The target is the Clp protease ClpS from an Acidobacteriota bacterium.

Target sequence: MTQTITRKEREDRSLEEKAPLFNVVLLNDDDHSYDYVIEMLQKIFCFSWQQAYDHAVEVDFTGRTILITCGLEEAQFARDQVHSYGVDHRIPHCRGSMSAIIEPAEPSAS

Starting nanobody (VHH), numbered sequentially rather than by an antibody scheme: QVQLVETGGGLVQPGGSLRLSCTASGFTFKDRIMTWYRQAPGKQRELVAVISSKGDRTNYTDSVRGRFTISRDNTKNMVYLQMNSLKPEDTAVYYCNVLLIDSWGQGTQVTVSS

Every structure and outcome described here is a computed prediction, and none comes from an experiment.

Trial 1 is L99→V/D102→E, both in CDR3. The pair may render the binder more potent at binding the target than the starting design. Binder L99 lies against target D54, V57 and E58, whereas the shorter valine touches only D54. Binder D102 has no steady contact, but glutamate, one carbon longer, hydrogen-bonds to target S48 and rests against Q51. Elsewhere, binder Y37 stops packing against target Q50, and binder R57 loses its salt bridge to target D60. The new reach at 102 could offset these losses, though neither substitution is tested alone. This variant becomes the baseline.

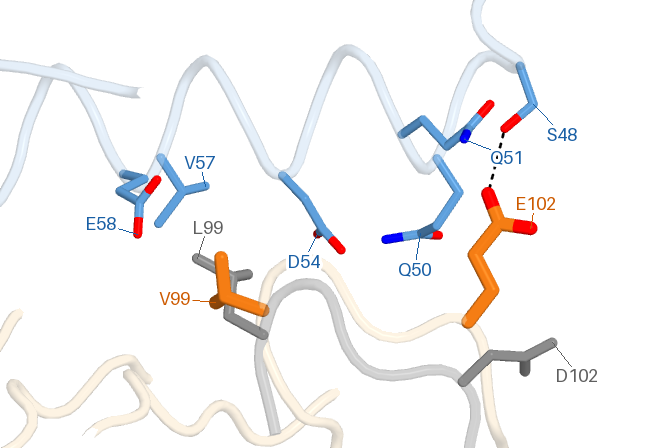
L99→V/D102→E, with old side chains in gray, new ones in orange, and target S48, Q50, Q51, D54, V57 and E58 in blue. Each close-up shows one of several predicted models, with close polar atoms joined by dashes; the text follows the consensus of the predictions, so the two can differ.

Trial 2 assesses N59→T/V99→Y, and its predicted binding is far weaker than that of the baseline. In the baseline, N59 in CDR2 touches target F61 and V99 touches target D54. The variant cannot be placed on the target with confidence, so there are no new contacts to read. A tyrosine ring may be too bulky at 99, or threonine may serve F61 poorly. Both substitutions are dropped.

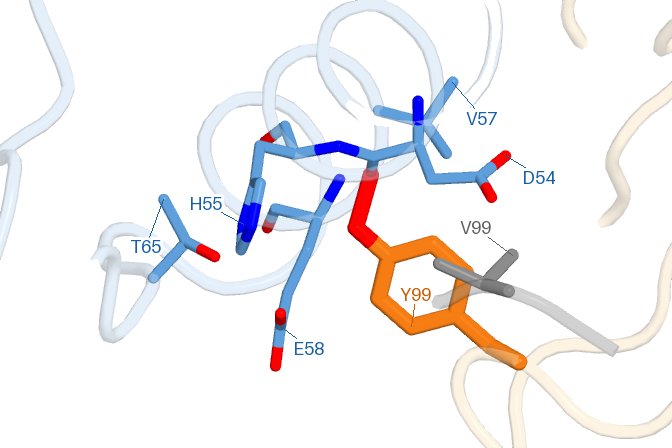
V99→Y near target D54, H55, V57, E58 and T65.

Trial 3 is I51→W in CDR2. Put simply, it makes the modelled binder stick less tightly. Binder I51 only grazes target F61, and tryptophan makes no steady contact, while binder Y37 picks up a hydrogen bond to target D54. These changes do not explain the decline. Position 51 usually faces into a nanobody's core, so a large ring might disturb the support for CDR2. I51 stays.

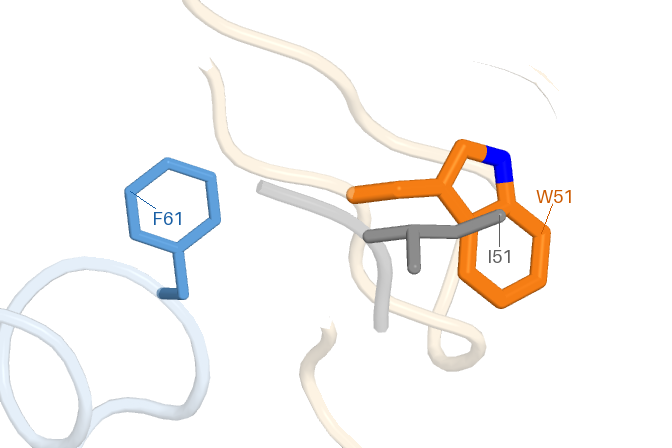
I51→W with target F61.

Trial 4 is N59→Q, and the variant's predicted affinity increases. Glutamine keeps the contact that asparagine makes with target F61 and adds a hydrogen bond to target D60. It carries the same amide on a chain one carbon longer, which plausibly lets it reach the acidic residue without leaving the aromatic ring. As the only substitution here, Q59 accounts for the gain, and it joins the baseline.

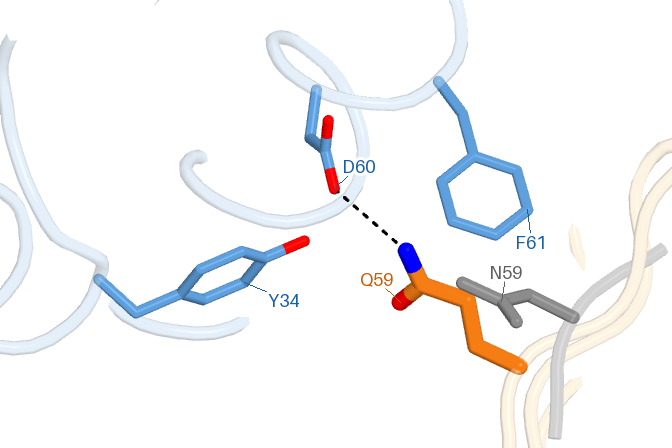
N59→Q beside target Y34, D60 and F61.

Trial 5, V50→I/E102→P, enhances predicted affinity for the target. In CDR2, valine at 50 touches only target F61, while isoleucine, with an extra methyl group, spans target V57 and F61. Binder I33 in CDR1 also gains contact with target E58. Binder E102 only brushes target S48 and Q51 in this baseline, so little is given up when proline makes no steady contact. Fuller coverage of the hydrophobic patch is a likely explanation, although proline could also help by stiffening CDR3. Both are carried forward.

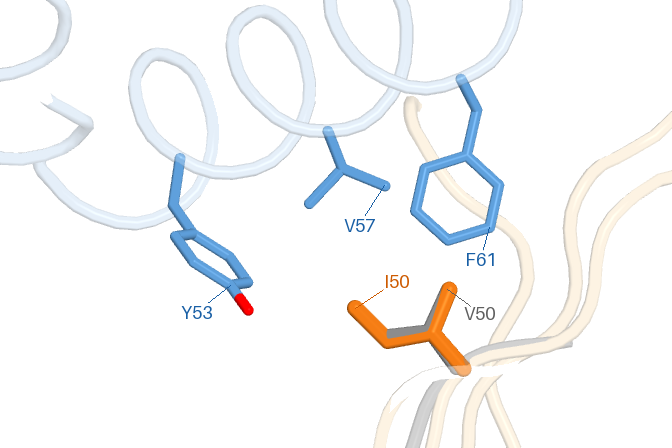
V50→I beside target Y53, V57 and F61.

Trial 6 is I51→V/R57→N, which may leave the binder less potent than the baseline. Position 51 hardly touches target F61 with either side chain. Binder R57, in CDR2, does much more: it forms a salt bridge with target D60, hydrogen-bonds to that residue's backbone and lies against F61. Asparagine, shorter and uncharged, keeps only the F61 contact, and binder I33 loses target E58. The missing links to D60 are the likeliest cause. The baseline is unchanged.

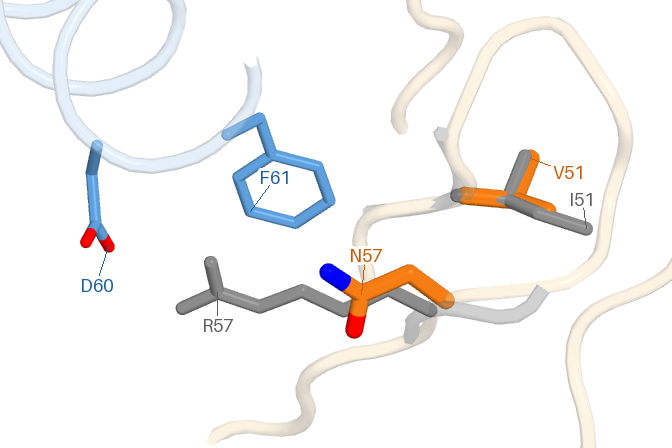
R57→N/I51→V with target D60 and F61.

Trial 7 assesses S52→G in CDR2, and its computed binding is on par with the baseline's. Serine sits against target F61, while glycine, having no side chain, makes only a glancing contact. The serine's share of the packing therefore seems small. With nothing gained, S52 is kept.

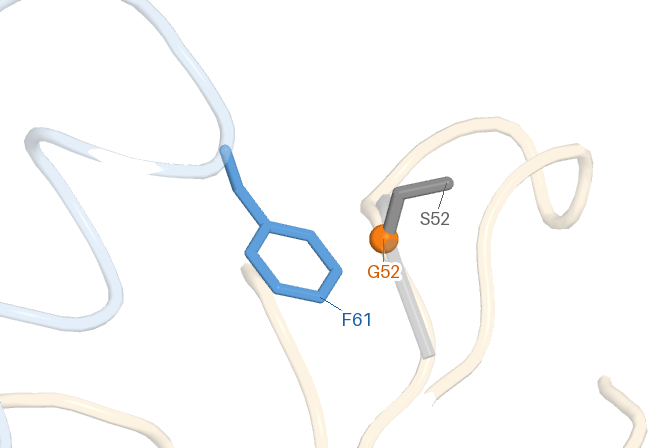
S52→G next to target F61.

Trial 8 is I50→Y. In short, the binder is predicted to stick far less tightly. Isoleucine fits against target V57 and F61, and with tyrosine no reliable bound arrangement emerges. Because this is a single substitution, the loss belongs to position 50. The space that accommodates valine or isoleucine probably cannot take a long, rigid ring. The baseline keeps I50.

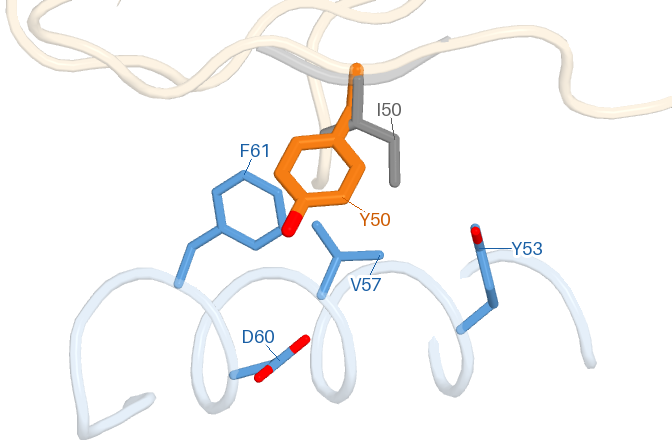
I50→Y, laid onto the earlier design's pose, with target Y53, V57, D60 and F61.

Trial 9 is R57→T/L100→K, and the variant's expected affinity falls sharply. Baseline L100, in CDR3, hydrogen-bonds through its backbone to target D54 and lays its side chain against target D54, H55 and E58. Binder R57 holds target D60 and F61. With both replaced, the model finds no dependable complex. Threonine lacks arginine's reach and charge, and lysine puts a charge in place of a branched hydrocarbon, but their effects cannot be separated. Neither is retained.

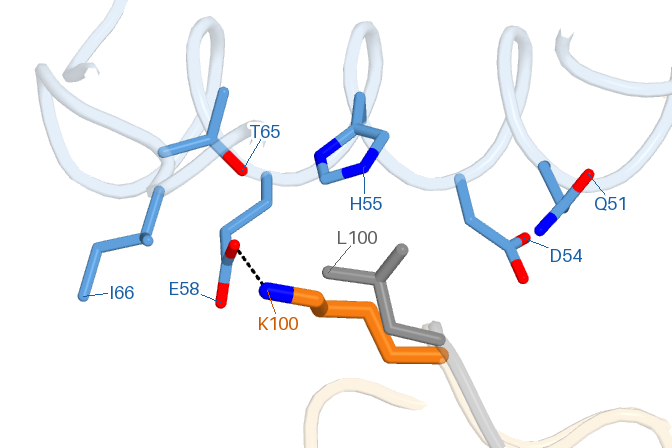
L100→K near target Q51, D54, H55, E58, T65 and I66.

Trial 10, I33→L/I50→L, greatly reduces predicted affinity. Binder I33 covers target V57, E58 and F61, but leucine there reaches only F61. L50 still touches target V57 and F61, while binder R57 loses its hydrogen bond to the backbone of target D60. Leucine and isoleucine have the same size and differ in where they branch, so the result suggests that shape matters at one or both positions and that hydrophobicity alone is not enough. Both isoleucines stay.

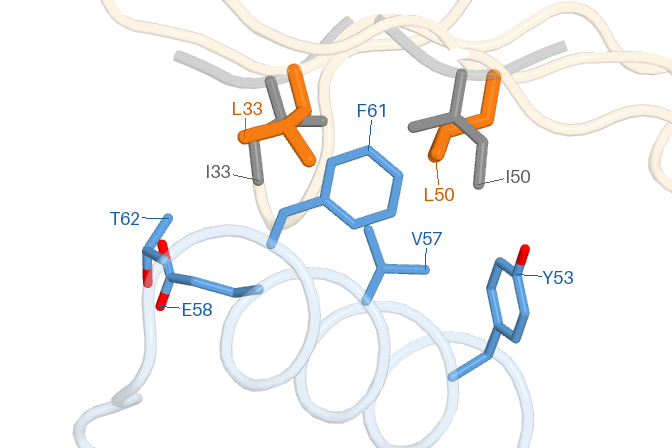
I33→L/I50→L against target Y53, V57, E58, F61 and T62.

Trial 11 is I50→D/R57→F, which may make the binder less potent than the baseline. Aspartate at 50 keeps the contacts with target V57 and F61 and adds both packing and a hydrogen bond with target Y53. Phenylalanine at 57 keeps target F61 but has neither of arginine's links to D60. Elsewhere, binder Q59 gains hydrogen bonds to target Y34 and Y53, and binder V99 gains target V57 as binder I33 loses it. The additions apparently do not pay for releasing D60, for placing a charge against a hydrophobic patch, or for both. The pair is discarded.

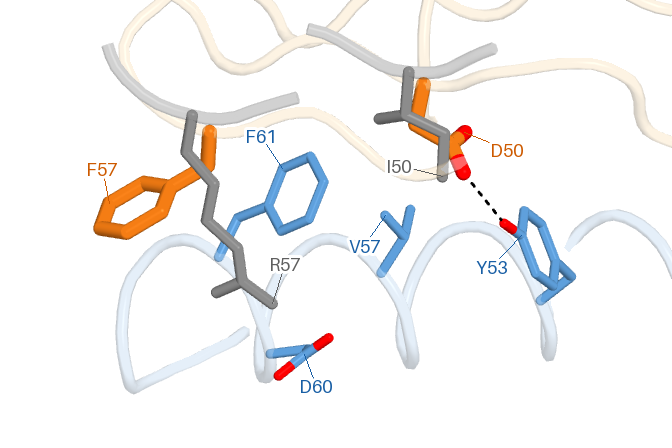
I50→D/R57→F with target Y53, V57, D60 and F61.

Trial 12 assesses L100→D, whose modelled binding is much weaker than the baseline's. Leucine lies across target D54, H55 and E58, and the aspartate variant has no trustworthy placement. Aspartate offers less nonpolar surface and would bring a negative charge close to two target carboxylates, so poorer packing and repulsion are both reasonable inferences. L100 is kept.

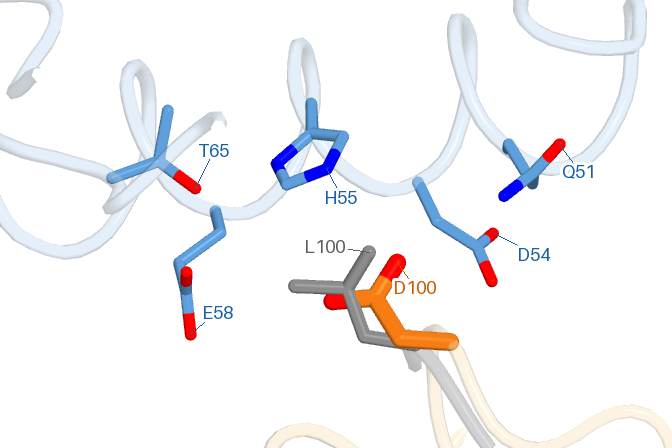
L100→D, overlaid on the earlier design's pose, with target Q51, D54, H55, E58 and T65.

Trial 13 is V99→I/I101→V in CDR3. Simply put, the binder is expected to stick less tightly. Isoleucine at 99 extends valine's contact with target D54 to V57 and E58. At 101, a faint contact with D54 disappears, and neighboring binder L100 loses target E58. The larger residue at 99 may displace L100, or the smaller one at 101 may support the loop less well. The wider footprint at 99 brings no net benefit here, and the baseline stands.

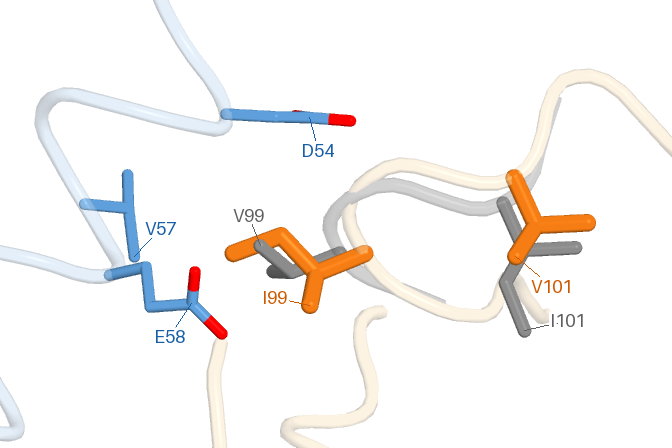
V99→I/I101→V beside target D54, V57 and E58.

Trial 14 is R57→K/L100→K, and the variant's computed affinity decreases greatly. K100 preserves leucine's backbone hydrogen bond and its packing against target D54, H55 and E58, and even adds a salt bridge to E58. K57 touches target F61 but loses both the salt bridge and the backbone hydrogen bond with target D60. Binder I33 also loses target E58. Positive charge alone seems unable to replace arginine's broad guanidinium group, although a cost from K100 cannot be excluded. Neither lysine is adopted.

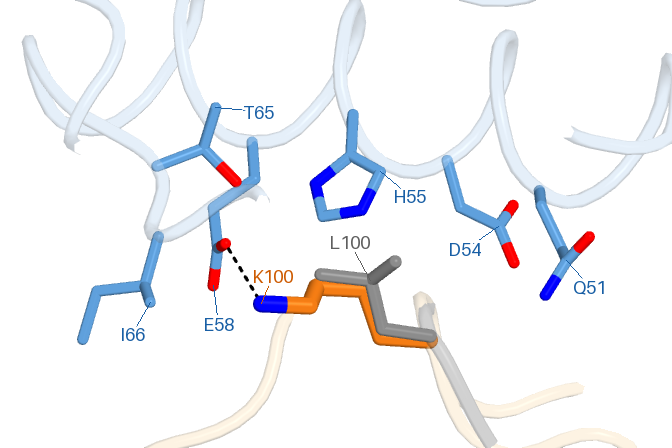
L100→K with target Q51, D54, H55, E58, T65 and I66.

Trial 15, I33→H/R57→S, strongly reduces predicted affinity. In the baseline, both positions touch target F61, with I33 also covering target V57 and E58, and R57 holding target D60. The variant yields no convincing complex. A polar ring at 33 and a very short side chain at 57 could each undermine the grip around F61. The baseline does not change.

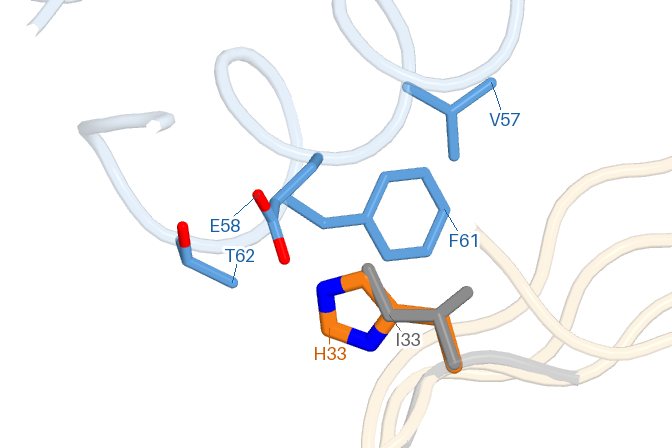
I33→H, placed on the earlier design's pose, with target V57, E58, F61 and T62.

Trial 16 is I51→F/R57→V, which may render the binder far less potent than the baseline. Binder I51 has little direct contact to lose, whereas R57 engages target D60 and F61. How the variant would bind is left uncertain. Valine cannot supply arginine's polar bonds, and phenylalanine may crowd position 51, as tryptophan may in trial 3. Both are set aside.

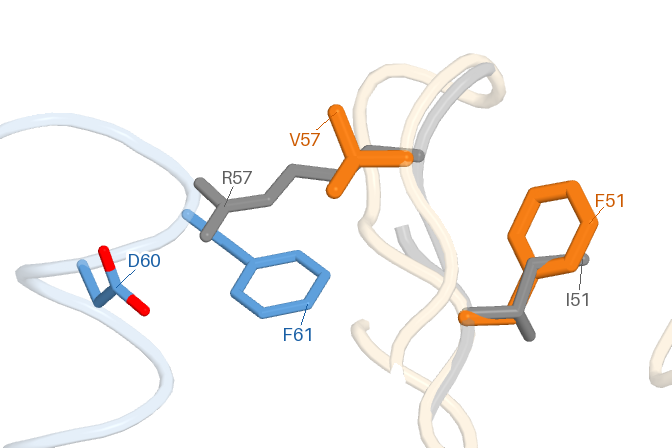
R57→V/I51→F, superposed on the earlier design's pose, with target D60 and F61.

Trial 17 assesses I50→M/R57→Y, and its predicted binding is far weaker than the baseline's. The model cannot settle on a bound position for it. Methionine replaces the compact, branched contact with target V57 and F61 with a flexible chain, and tyrosine cannot form a salt bridge with target D60. Either could contribute, and neither is carried forward.

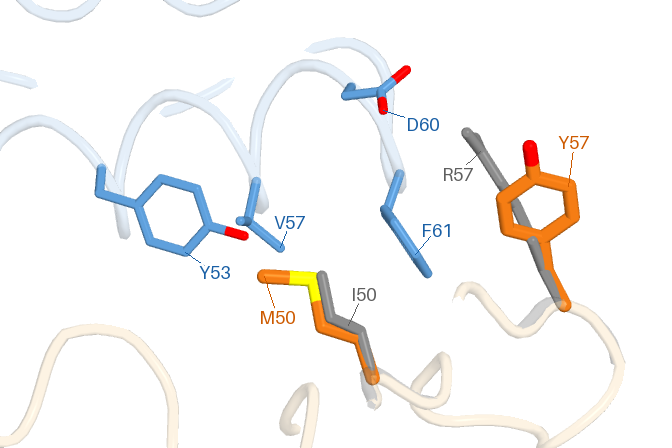
I50→M/R57→Y, laid onto the earlier design's pose, with target Y53, V57, D60 and F61.

Trial 18 is I33→Y/L100→H. Put plainly, the modelled binder sticks much less tightly. Baseline I33 and L100 both touch target E58 and together cover the stretch from target D54 to F61. With rings in place of these aliphatic side chains, no credible complex is obtained. A mismatch in size or polarity is plausible at either site, and the baseline is kept.

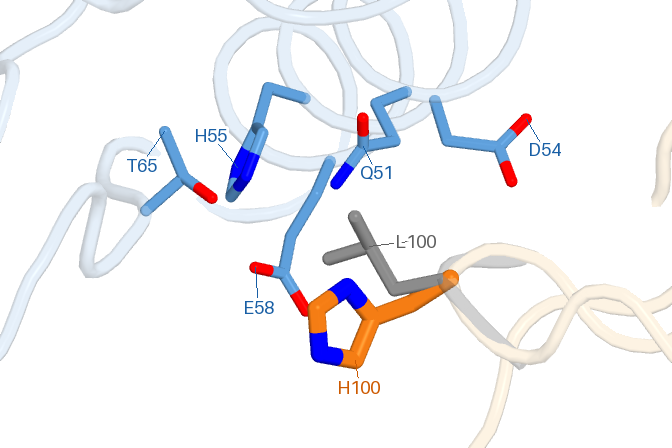
L100→H, overlaid on the earlier design's pose, with target Q51, D54, H55, E58 and T65.

The best design overall comes from trial 5. It carries V50→I/N59→Q/L99→V/D102→P relative to the start, has a confidently modelled interface, and is predicted to bind far better than the starting nanobody.

Final sequence: QVQLVETGGGLVQPGGSLRLSCTASGFTFKDRIMTWYRQAPGKQRELVAIISSKGDRTQYTDSVRGRFTISRDNTKNMVYLQMNSLKPEDTAVYYCNVVLIPSWGQGTQVTVSS

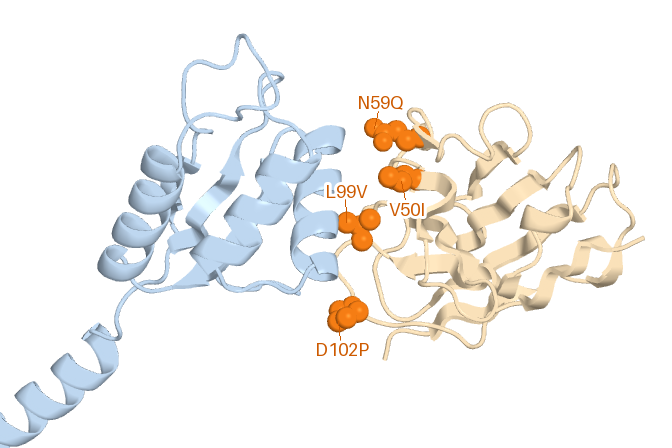
The whole final complex, with the target in pale blue, the binder in pale orange, and side chains that differ from the start as orange spheres.

The predictions favor a binder that covers the target's helical surface from Q50 to F61, with compact aliphatic side chains around V57 and F61. Isoleucine is preferred at binder 33 and 50, while S52 adds a dispensable contact with F61. Glutamine outperforms asparagine at binder 59, although its hydrogen bond to target D60 is absent from the final model, where it only touches F61.

At binder 57 the predictions favor arginine, which combines a salt bridge and a backbone hydrogen bond to target D60 with packing on F61. Every variant that replaces it fares worse, though each also carries a second substitution. In CDR3, the favored arrangement is valine at 99 against target D54 and leucine at 100 across target D54, H55 and E58, with its backbone bonded to D54. Framework Y37 hydrogen-bonds to target Q50 but is never varied, and position 102 needs no steady contact.

The clearest things to avoid, each predicted from a single substitution, are tyrosine at binder 50, tryptophan at 51 and aspartate at 100. Paired substitutions also argue against rings at 33 and 99, and against assuming that leucine can stand in for isoleucine or lysine for arginine. New hydrogen bonds and salt bridges bring no predicted gain in the variants that also give up the hold on target D60.